Student: An asparagine stands out at this site, in a loop beside a helical stretch rich in alanine and leucine. The target is the DUF1659 domain-containing protein from Metabacillus fastidiosus: MPVKKSLMTRSLVLLKNEGIDENGKSVLKRYTYPHINEGATNDSLFAAGNALASLYKGTTPAINTLDNSLLYQ

The starting binder is an antibody Fv: VH: EVQLLESGGGLVQPGGSLRLSCAASGFTIILAFMSWVRQAPGKGLEWVSTIISVVNQKYDAESVKGRFTISRDNSKNTLYLQMNSLRAEDTAVYYCAKLIYFSIGGRTSNFLDPWGQGTLVTVSS VL: QSALTQPRSVSGSPGQSVTISCTGTRSDFGYYNSVSWYQQHPGKAPKVIIYDVSKRHSGVPDRFSGSKSGNTASLTISGLQAEDEADYYCSAKEKIQRLFGGGTKVTVL

Here is the predicted structure of the unmutated complex.
Amino acid sequence: MPVKKSLMTRSLVLLKNEGIDENGKSVLKRYTYPHINEGATNDSLFAAGNALASLYKGTTPAINTLDNSLLYQ
Amino acid sequence: EVQLLESGGGLVQPGGSLRLSCAASGFTIILAFMSWVRQAPGKGLEWVSTIISVVNQKYDAESVKGRFTISRDNSKNTLYLQMNSLRAEDTAVYYCAKLIYFSIGGRTSNFLDPWGQGTLVTVSS
Amino acid sequence: QSALTQPRSVSGSPGQSVTISCTGTRSDFGYYNSVSWYQQHPGKAPKVIIYDVSKRHSGVPDRFSGSKSGNTASLTISGLQAEDEADYYCSAKEKIQRLFGGGTKVTVL
């Protein structure tokens, strides 16, 4: 039987570059929103990620998902 | 066609509670940003609350924080506003609206479209 | 203060132009990217007419135009018609929060 894949959990992850600290080092932060609703689409997640990014200063290098999937037969 | 229909308004005493409903058709609430906006009689528009449904994140205006709760029921495609500890200054027509929010190429669009027809809440002794 | 300031009223004769200002006192970045305008006839729900400062929503006549300079956005109605008599609200996003101006009544003389 072919191997199947089942998504178990998904989180939205914002990667933020919040500027430079007093030592000249980049302030990089991750903001994770777990338990994304099963009906989520890529467009809806990207819109949500951009809206949530406005809560934090700096640039947003990435809006990612973190997916945990089961492999089975 | 996208439509929003509010219900649940009425007369309530100060300190009372009321739950507003907003039935949505033509789109799926789980994928949407939804907002409540109110308008006191003869006054302007005031943002009340927003939910980013897909990540279940909720944001309230300071004037209602701790007293009002936005929520939704995906199986009924319905948005709610639970209003507790009501005060005279909460008297208003309450609108639900879909918040259009997207980014393309670093440009962000956001605006409220469509709006429901509103439901009147009157808080009076 | 995060208030958006609009004149209380403006008026014009049919065929003339009126302009409604909307002035913010906080972050230019928010105003630059998020200004929208809403029209409300008496007893009706608001409807969006302009978004992203200057983009007309579908079905809005081209006599409605929006612009921005510095911390002031403007809605201009050229060729004023009787049906344009309504209240007009500007709006801007500050982070997640949505701000509205106090509204401007447009009267067609």

Tutor: That is target Asn37. HC and LC mark the binder's heavy and light chains, each numbered sequentially, and unmarked residues are the target's. Every structure here is a model and every binding outcome a prediction, with nothing measured.

Student: What happens with HC Val55 to Ile?

Tutor: It underperforms the starting design in silico. The valine rests against Leu12 and Ala48, while the isoleucine variant has no reliable placement. There may be little room for an extra carbon.

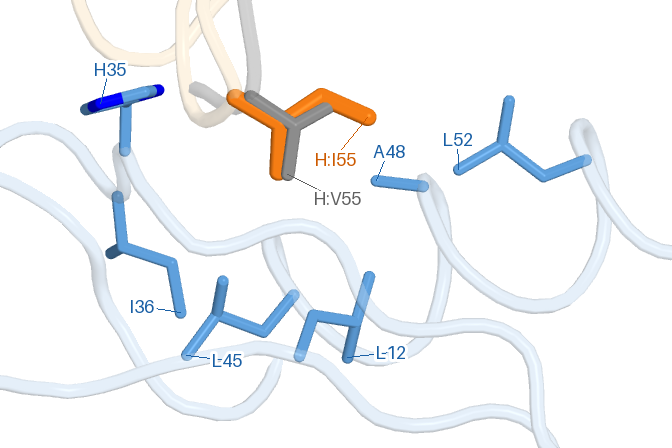
HC Val55 to Ile near Leu12 and Ala48, with the old side chain gray, the new one orange and target residues blue. The close-ups each come from a single predicted structure, whose polar contacts are dashed; the text counts only contacts that most of the models share.

Student: And LC Gln97 to Lys?

Tutor: This also underperforms, so the start remains the running best. The glutamine has no lasting target contact, yet the modelled complex becomes uncertain with lysine. The contacts don't explain why.

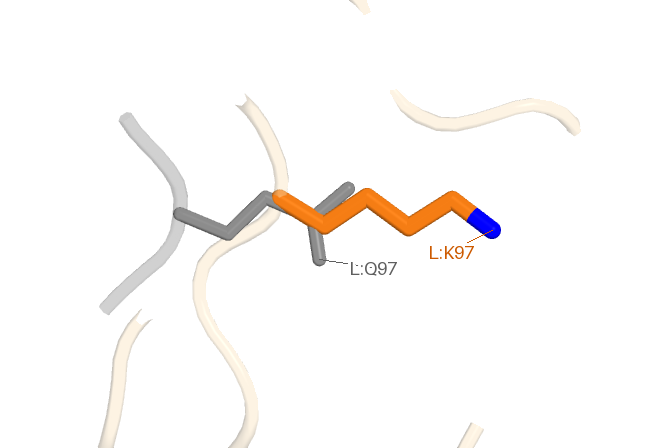
LC Gln97 to Lys, with no target residue near enough to draw.

Student: How about HC Phe33 to Gly with LC Lys93 to Gly?

Tutor: The pair underperforms in silico. HC Phe33 covers Ala47, Ala48 and Ala51, and LC Lys93 hydrogen-bonds to Ser54. Glycine removes both side chains and can loosen the backbone. No dependable arrangement emerges, and either change could be responsible.

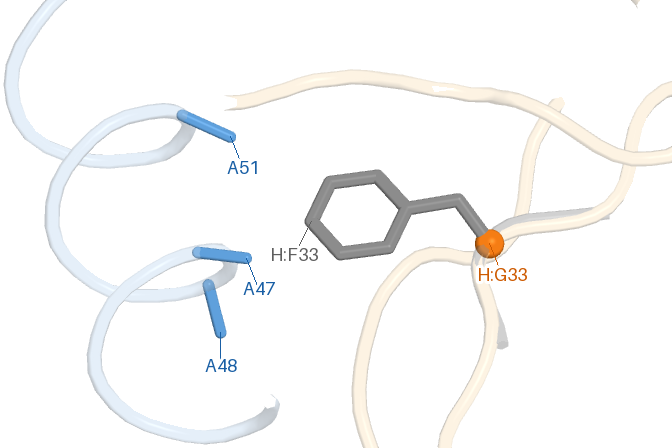
HC Phe33 to Gly, overlaid on the earlier design's pose, beside Ala47, Ala48 and Ala51.

Student: What about HC Phe33 to Ile?

Tutor: It outperforms the start and becomes the running best. Of those alanines, isoleucine keeps only Ala47. HC Val55 shifts from Ala48 to Tyr33, HC Thr108 replaces HC Ser103 against Asn50, and HC Arg72 loses its hydrogen bond to Asn37. Perhaps a smaller hydrophobic group lets the loops settle while still filling space that glycine leaves empty.

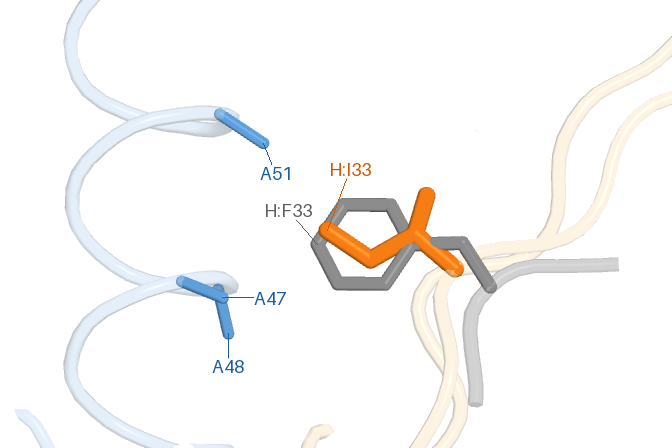
HC Phe33 to Ile beside Ala47, Ala48 and Ala51.

Student: Next, HC Ile30 to Phe with HC Tyr101 to Asn?

Tutor: In silico it is about level with the running best, so neither change is kept. Phenylalanine adds Gly39 to the existing Asn37 contact. Asparagine hydrogen-bonds to the Ala47 backbone and stays against Ala51, but gives up Asn50. Gains and losses may cancel.

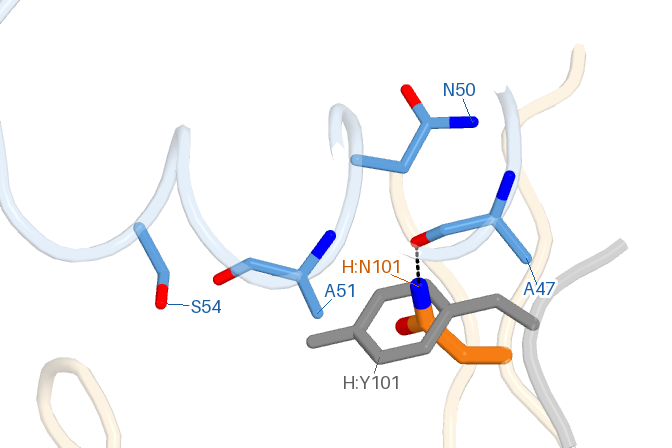
HC Tyr101 to Asn near Ala47, Asn50, Ala51 and Ser54.

Student: What does LC Lys95 to Gly do?

Tutor: It makes no real difference in silico, and lysine stays. Packing against Ser54 disappears, but the backbone hydrogen bond to it survives, suggesting the side chain adds little.

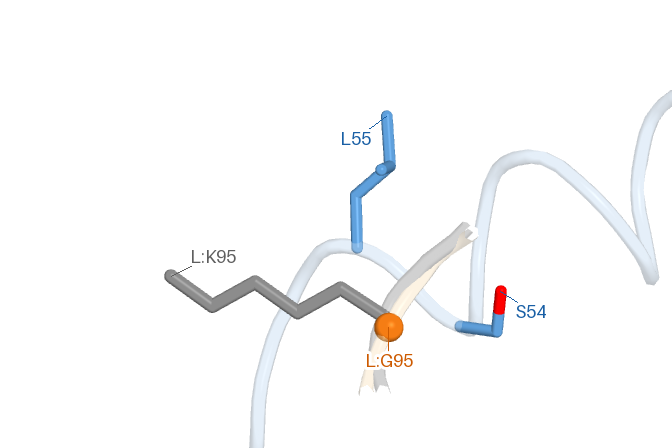
LC Lys95 to Gly beside Ser54 and Leu55.

Student: And HC Tyr59 to Arg with HC Ser103 to Lys?

Tutor: That combination underperforms the running best and is dropped. The tyrosine lies against Leu52 and Leu55, whereas arginine only grazes Leu55. Position 103 swaps Phe46 for Asn50. Losing a ring over greasy leucines is a plausible cost, though the changes aren't separated.

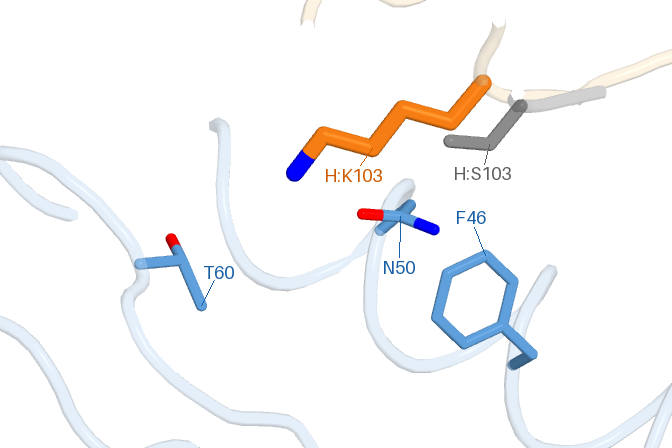
HC Ser103 to Lys near Phe46, Asn50 and Thr60.

Student: How does HC Leu31 to Asn fare with HC Tyr101 to Trp?

Tutor: Together they outperform the running best, and both carry forward. Leucine simply leans on Ala40, Thr41 and Ser44. Asparagine's amide hydrogen-bonds to Ser44 and the backbones of Gly39 and Thr41, which seems to suit this polar spot. The broader tryptophan ring keeps Asn50 and Ala51, trading Ala47 for Ser54.

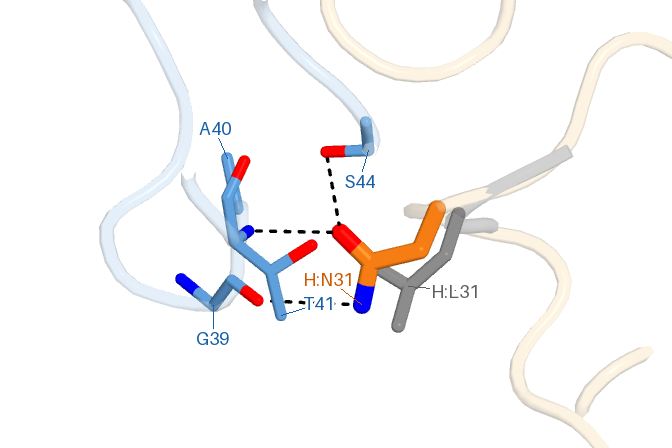
HC Leu31 to Asn among Gly39, Ala40, Thr41 and Ser44.

Student: What about HC Asn31 to Gln, HC Val54 to Met, HC Gln57 to Glu and HC Ser103 to His together?

Tutor: The set outperforms in silico, giving a new running best. Glutamine retains the hydrogen bonds and adds one to the Thr41 side chain. Flexible methionine keeps Ala40, exchanges Leu45 for Ser44 and Ala48, and bonds backbone to backbone with Asn37. Glutamate keeps Tyr33 and Leu52, while histidine settles against Asn50, which serine only brushes. HC Val55 also gains Ile36. No single change can take the credit.

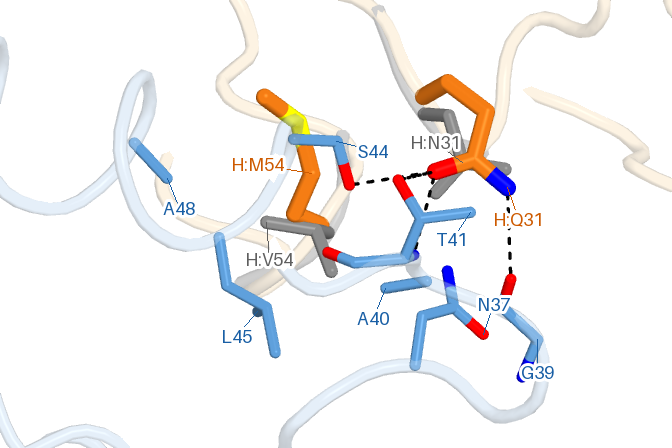
HC Val54 to Met and HC Asn31 to Gln near Asn37, Ala40, Thr41, Ser44 and Ala48.

Student: And HC Gln31 to Asn with LC Ile96 to Leu?

Tutor: This step outperforms the running best and replaces it. The shorter amide loses Gly39 and Ala40 but still hydrogen-bonds to Thr41 and Ser44. Leucine, branching farther from the backbone, reaches Leu55 as well as Ala51. That added hydrophobic contact may help, though it isn't isolated.

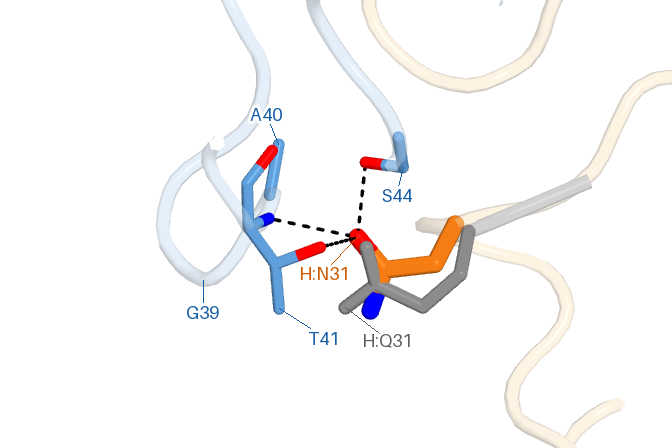
HC Gln31 to Asn beside Gly39, Ala40, Thr41 and Ser44.

Student: What comes of HC Met54 to Lys with LC Leu96 to Phe?

Tutor: They underperform by a wide margin, with no trustworthy modelled complex, and are discarded. Lysine would bring charge to where methionine meets Ala40, Ser44 and Ala48, and phenylalanine might crowd Ala51 and Leu55.

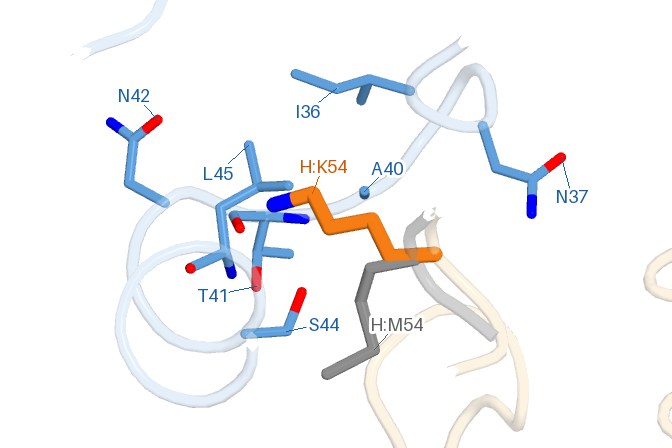
HC Met54 to Lys, overlaid on the earlier design's pose, near Asn37, Ala40, Ser44 and Leu45.

Student: And HC Asn31 to Val with LC Leu96 to Met?

Tutor: This falls far short of the running best in silico, so neither stays. Valine's side chain cannot make asparagine's hydrogen bonds to Thr41 and Ser44, and methionine may fit Ala51 and Leu55 less well. With the binder's placement uncertain, both explanations are guesses.

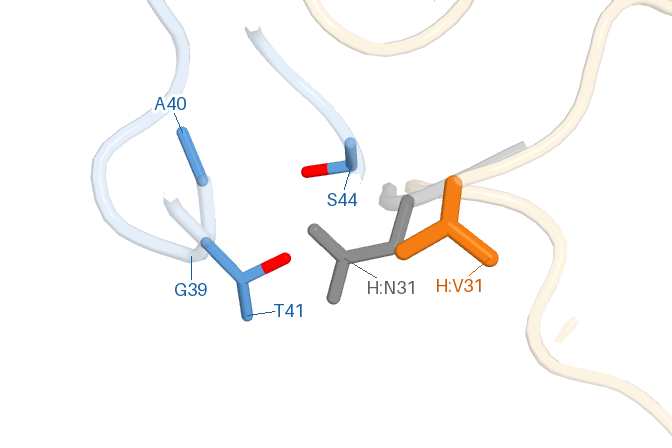
HC Asn31 to Val near Gly39, Thr41 and Ser44.

Student: How about HC Met54 to Tyr with HC His103 to Ser?

Tutor: It underperforms heavily, leaving the running best unchanged. A rigid ring may not fit methionine's space by Ala40 and Ala48, and serine could lose histidine's contact with Asn50. The prediction offers no credible arrangement to check this against.

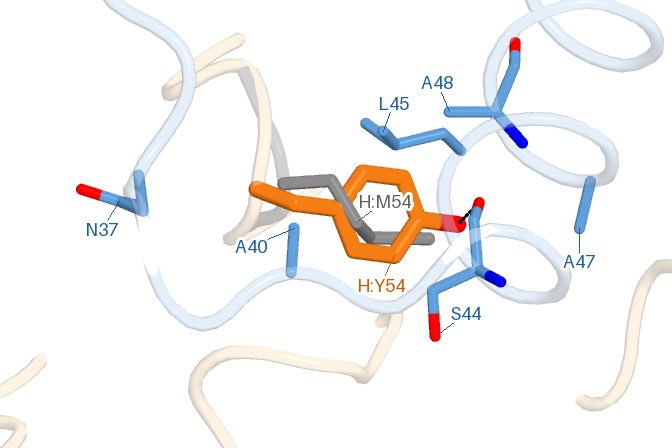
HC Met54 to Tyr near Asn37, Ala40, Ser44 and Ala48.

Student: What if HC Met54 to Val comes with LC Leu96 to Ile?

Tutor: Restoring these starting residues underperforms in silico, so methionine and leucine remain. Valine holds Ala40 and a hydrogen bond to Asn37, but touches Leu45 instead of Ser44 and Ala48. Isoleucine loses Leu55, and HC Val55 loses Ile36. Reduced hydrophobic coverage may be the reason.

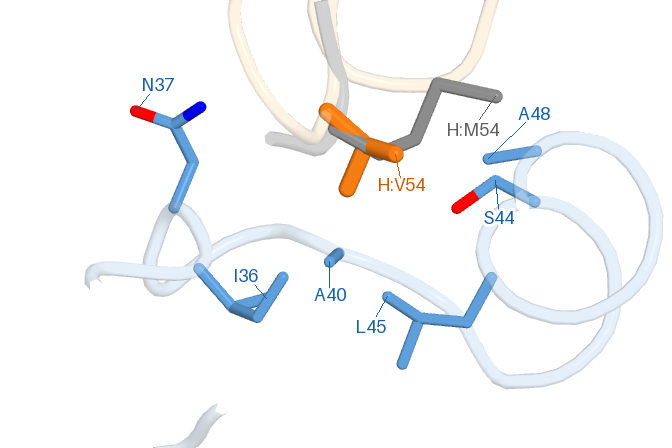
HC Met54 to Val near Asn37, Ala40, Ser44, Leu45 and Ala48.

Student: And HC Lys58 to Ile with HC Thr108 to Ser?

Tutor: The pair outperforms the running best and is kept. Neither old residue holds the target steadily, nor does the isoleucine, and serine only skims Asn50. The effect looks indirect: HC Asn56 gains a hydrogen bond to Asn37, HC His103 gains one to Asn50, and HC Tyr59 regains Leu52.

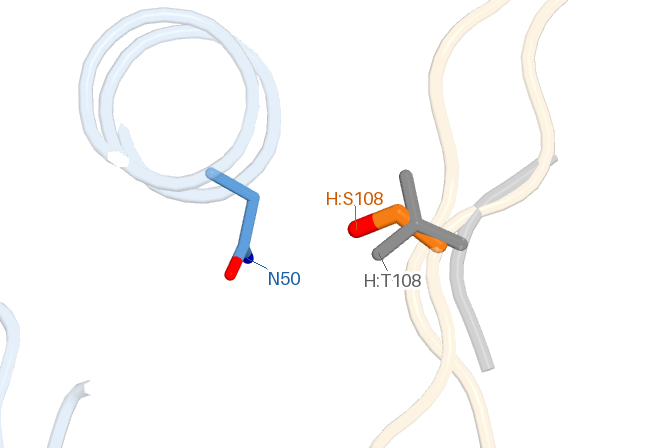
HC Thr108 to Ser beside Asn50.

Student: Which design is best overall?

Tutor: That last one, which far outperforms the start in silico and has a confidently modelled interface. It carries HC Asn31, Ile33, Met54, Glu57, Ile58, Trp101, His103 and Ser108, plus LC Leu96: VH: EVQLLESGGGLVQPGGSLRLSCAASGFTIINAIMSWVRQAPGKGLEWVSTIISMVNEIYDAESVKGRFTISRDNSKNTLYLQMNSLRAEDTAVYYCAKLIWFHIGGRSSNFLDPWGQGTLVTVSS VL: QSALTQPRSVSGSPGQSVTISCTGTRSDFGYYNSVSWYQQHPGKAPKVIIYDVSKRHSGVPDRFSGSKSGNTASLTISGLQAEDEADYYCSAKEKLQRLFGGGTKVTVL

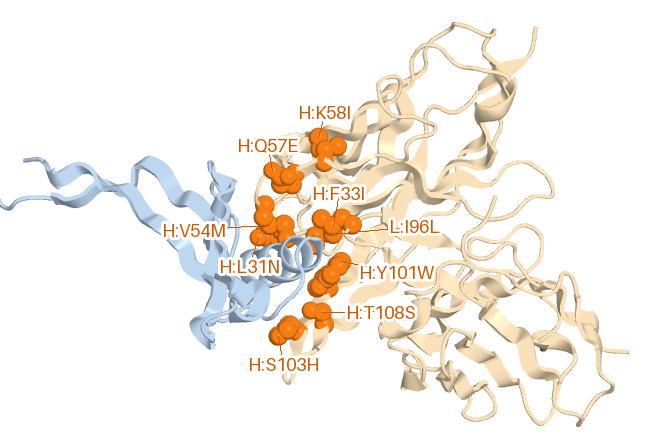
The whole final complex, with the target pale blue, the binder pale orange and side chains differing from the start as orange spheres.

Student: So what does this target want from a binder?

Tutor: The predictions favor hydrogen bonds around the loop and fitted hydrophobic groups along the helical face. Asn37 pairs with HC Asn56 and the backbones of HC Ser53 and HC Met54, while an amide at HC 31 suits Thr41 and Ser44. Methionine at HC 54 spans Ala40 to Ala48, valine at HC 55 meets Leu12, Tyr33 and Ile36, and HC Ile52, HC Tyr59 and LC Leu96 gather around Leu52, the latter two also covering Leu55. HC Trp101 and HC His103 set rings against Asn50, and isoleucine is preferred to phenylalanine at HC 33.

The predictions argue against isoleucine at HC 55 and lysine at LC 97. Less certainly, since these come in pairs, they disfavor lysine or tyrosine at HC 54, valine at HC 31, arginine at HC 59, glycine at HC 33, and phenylalanine or methionine at LC 96.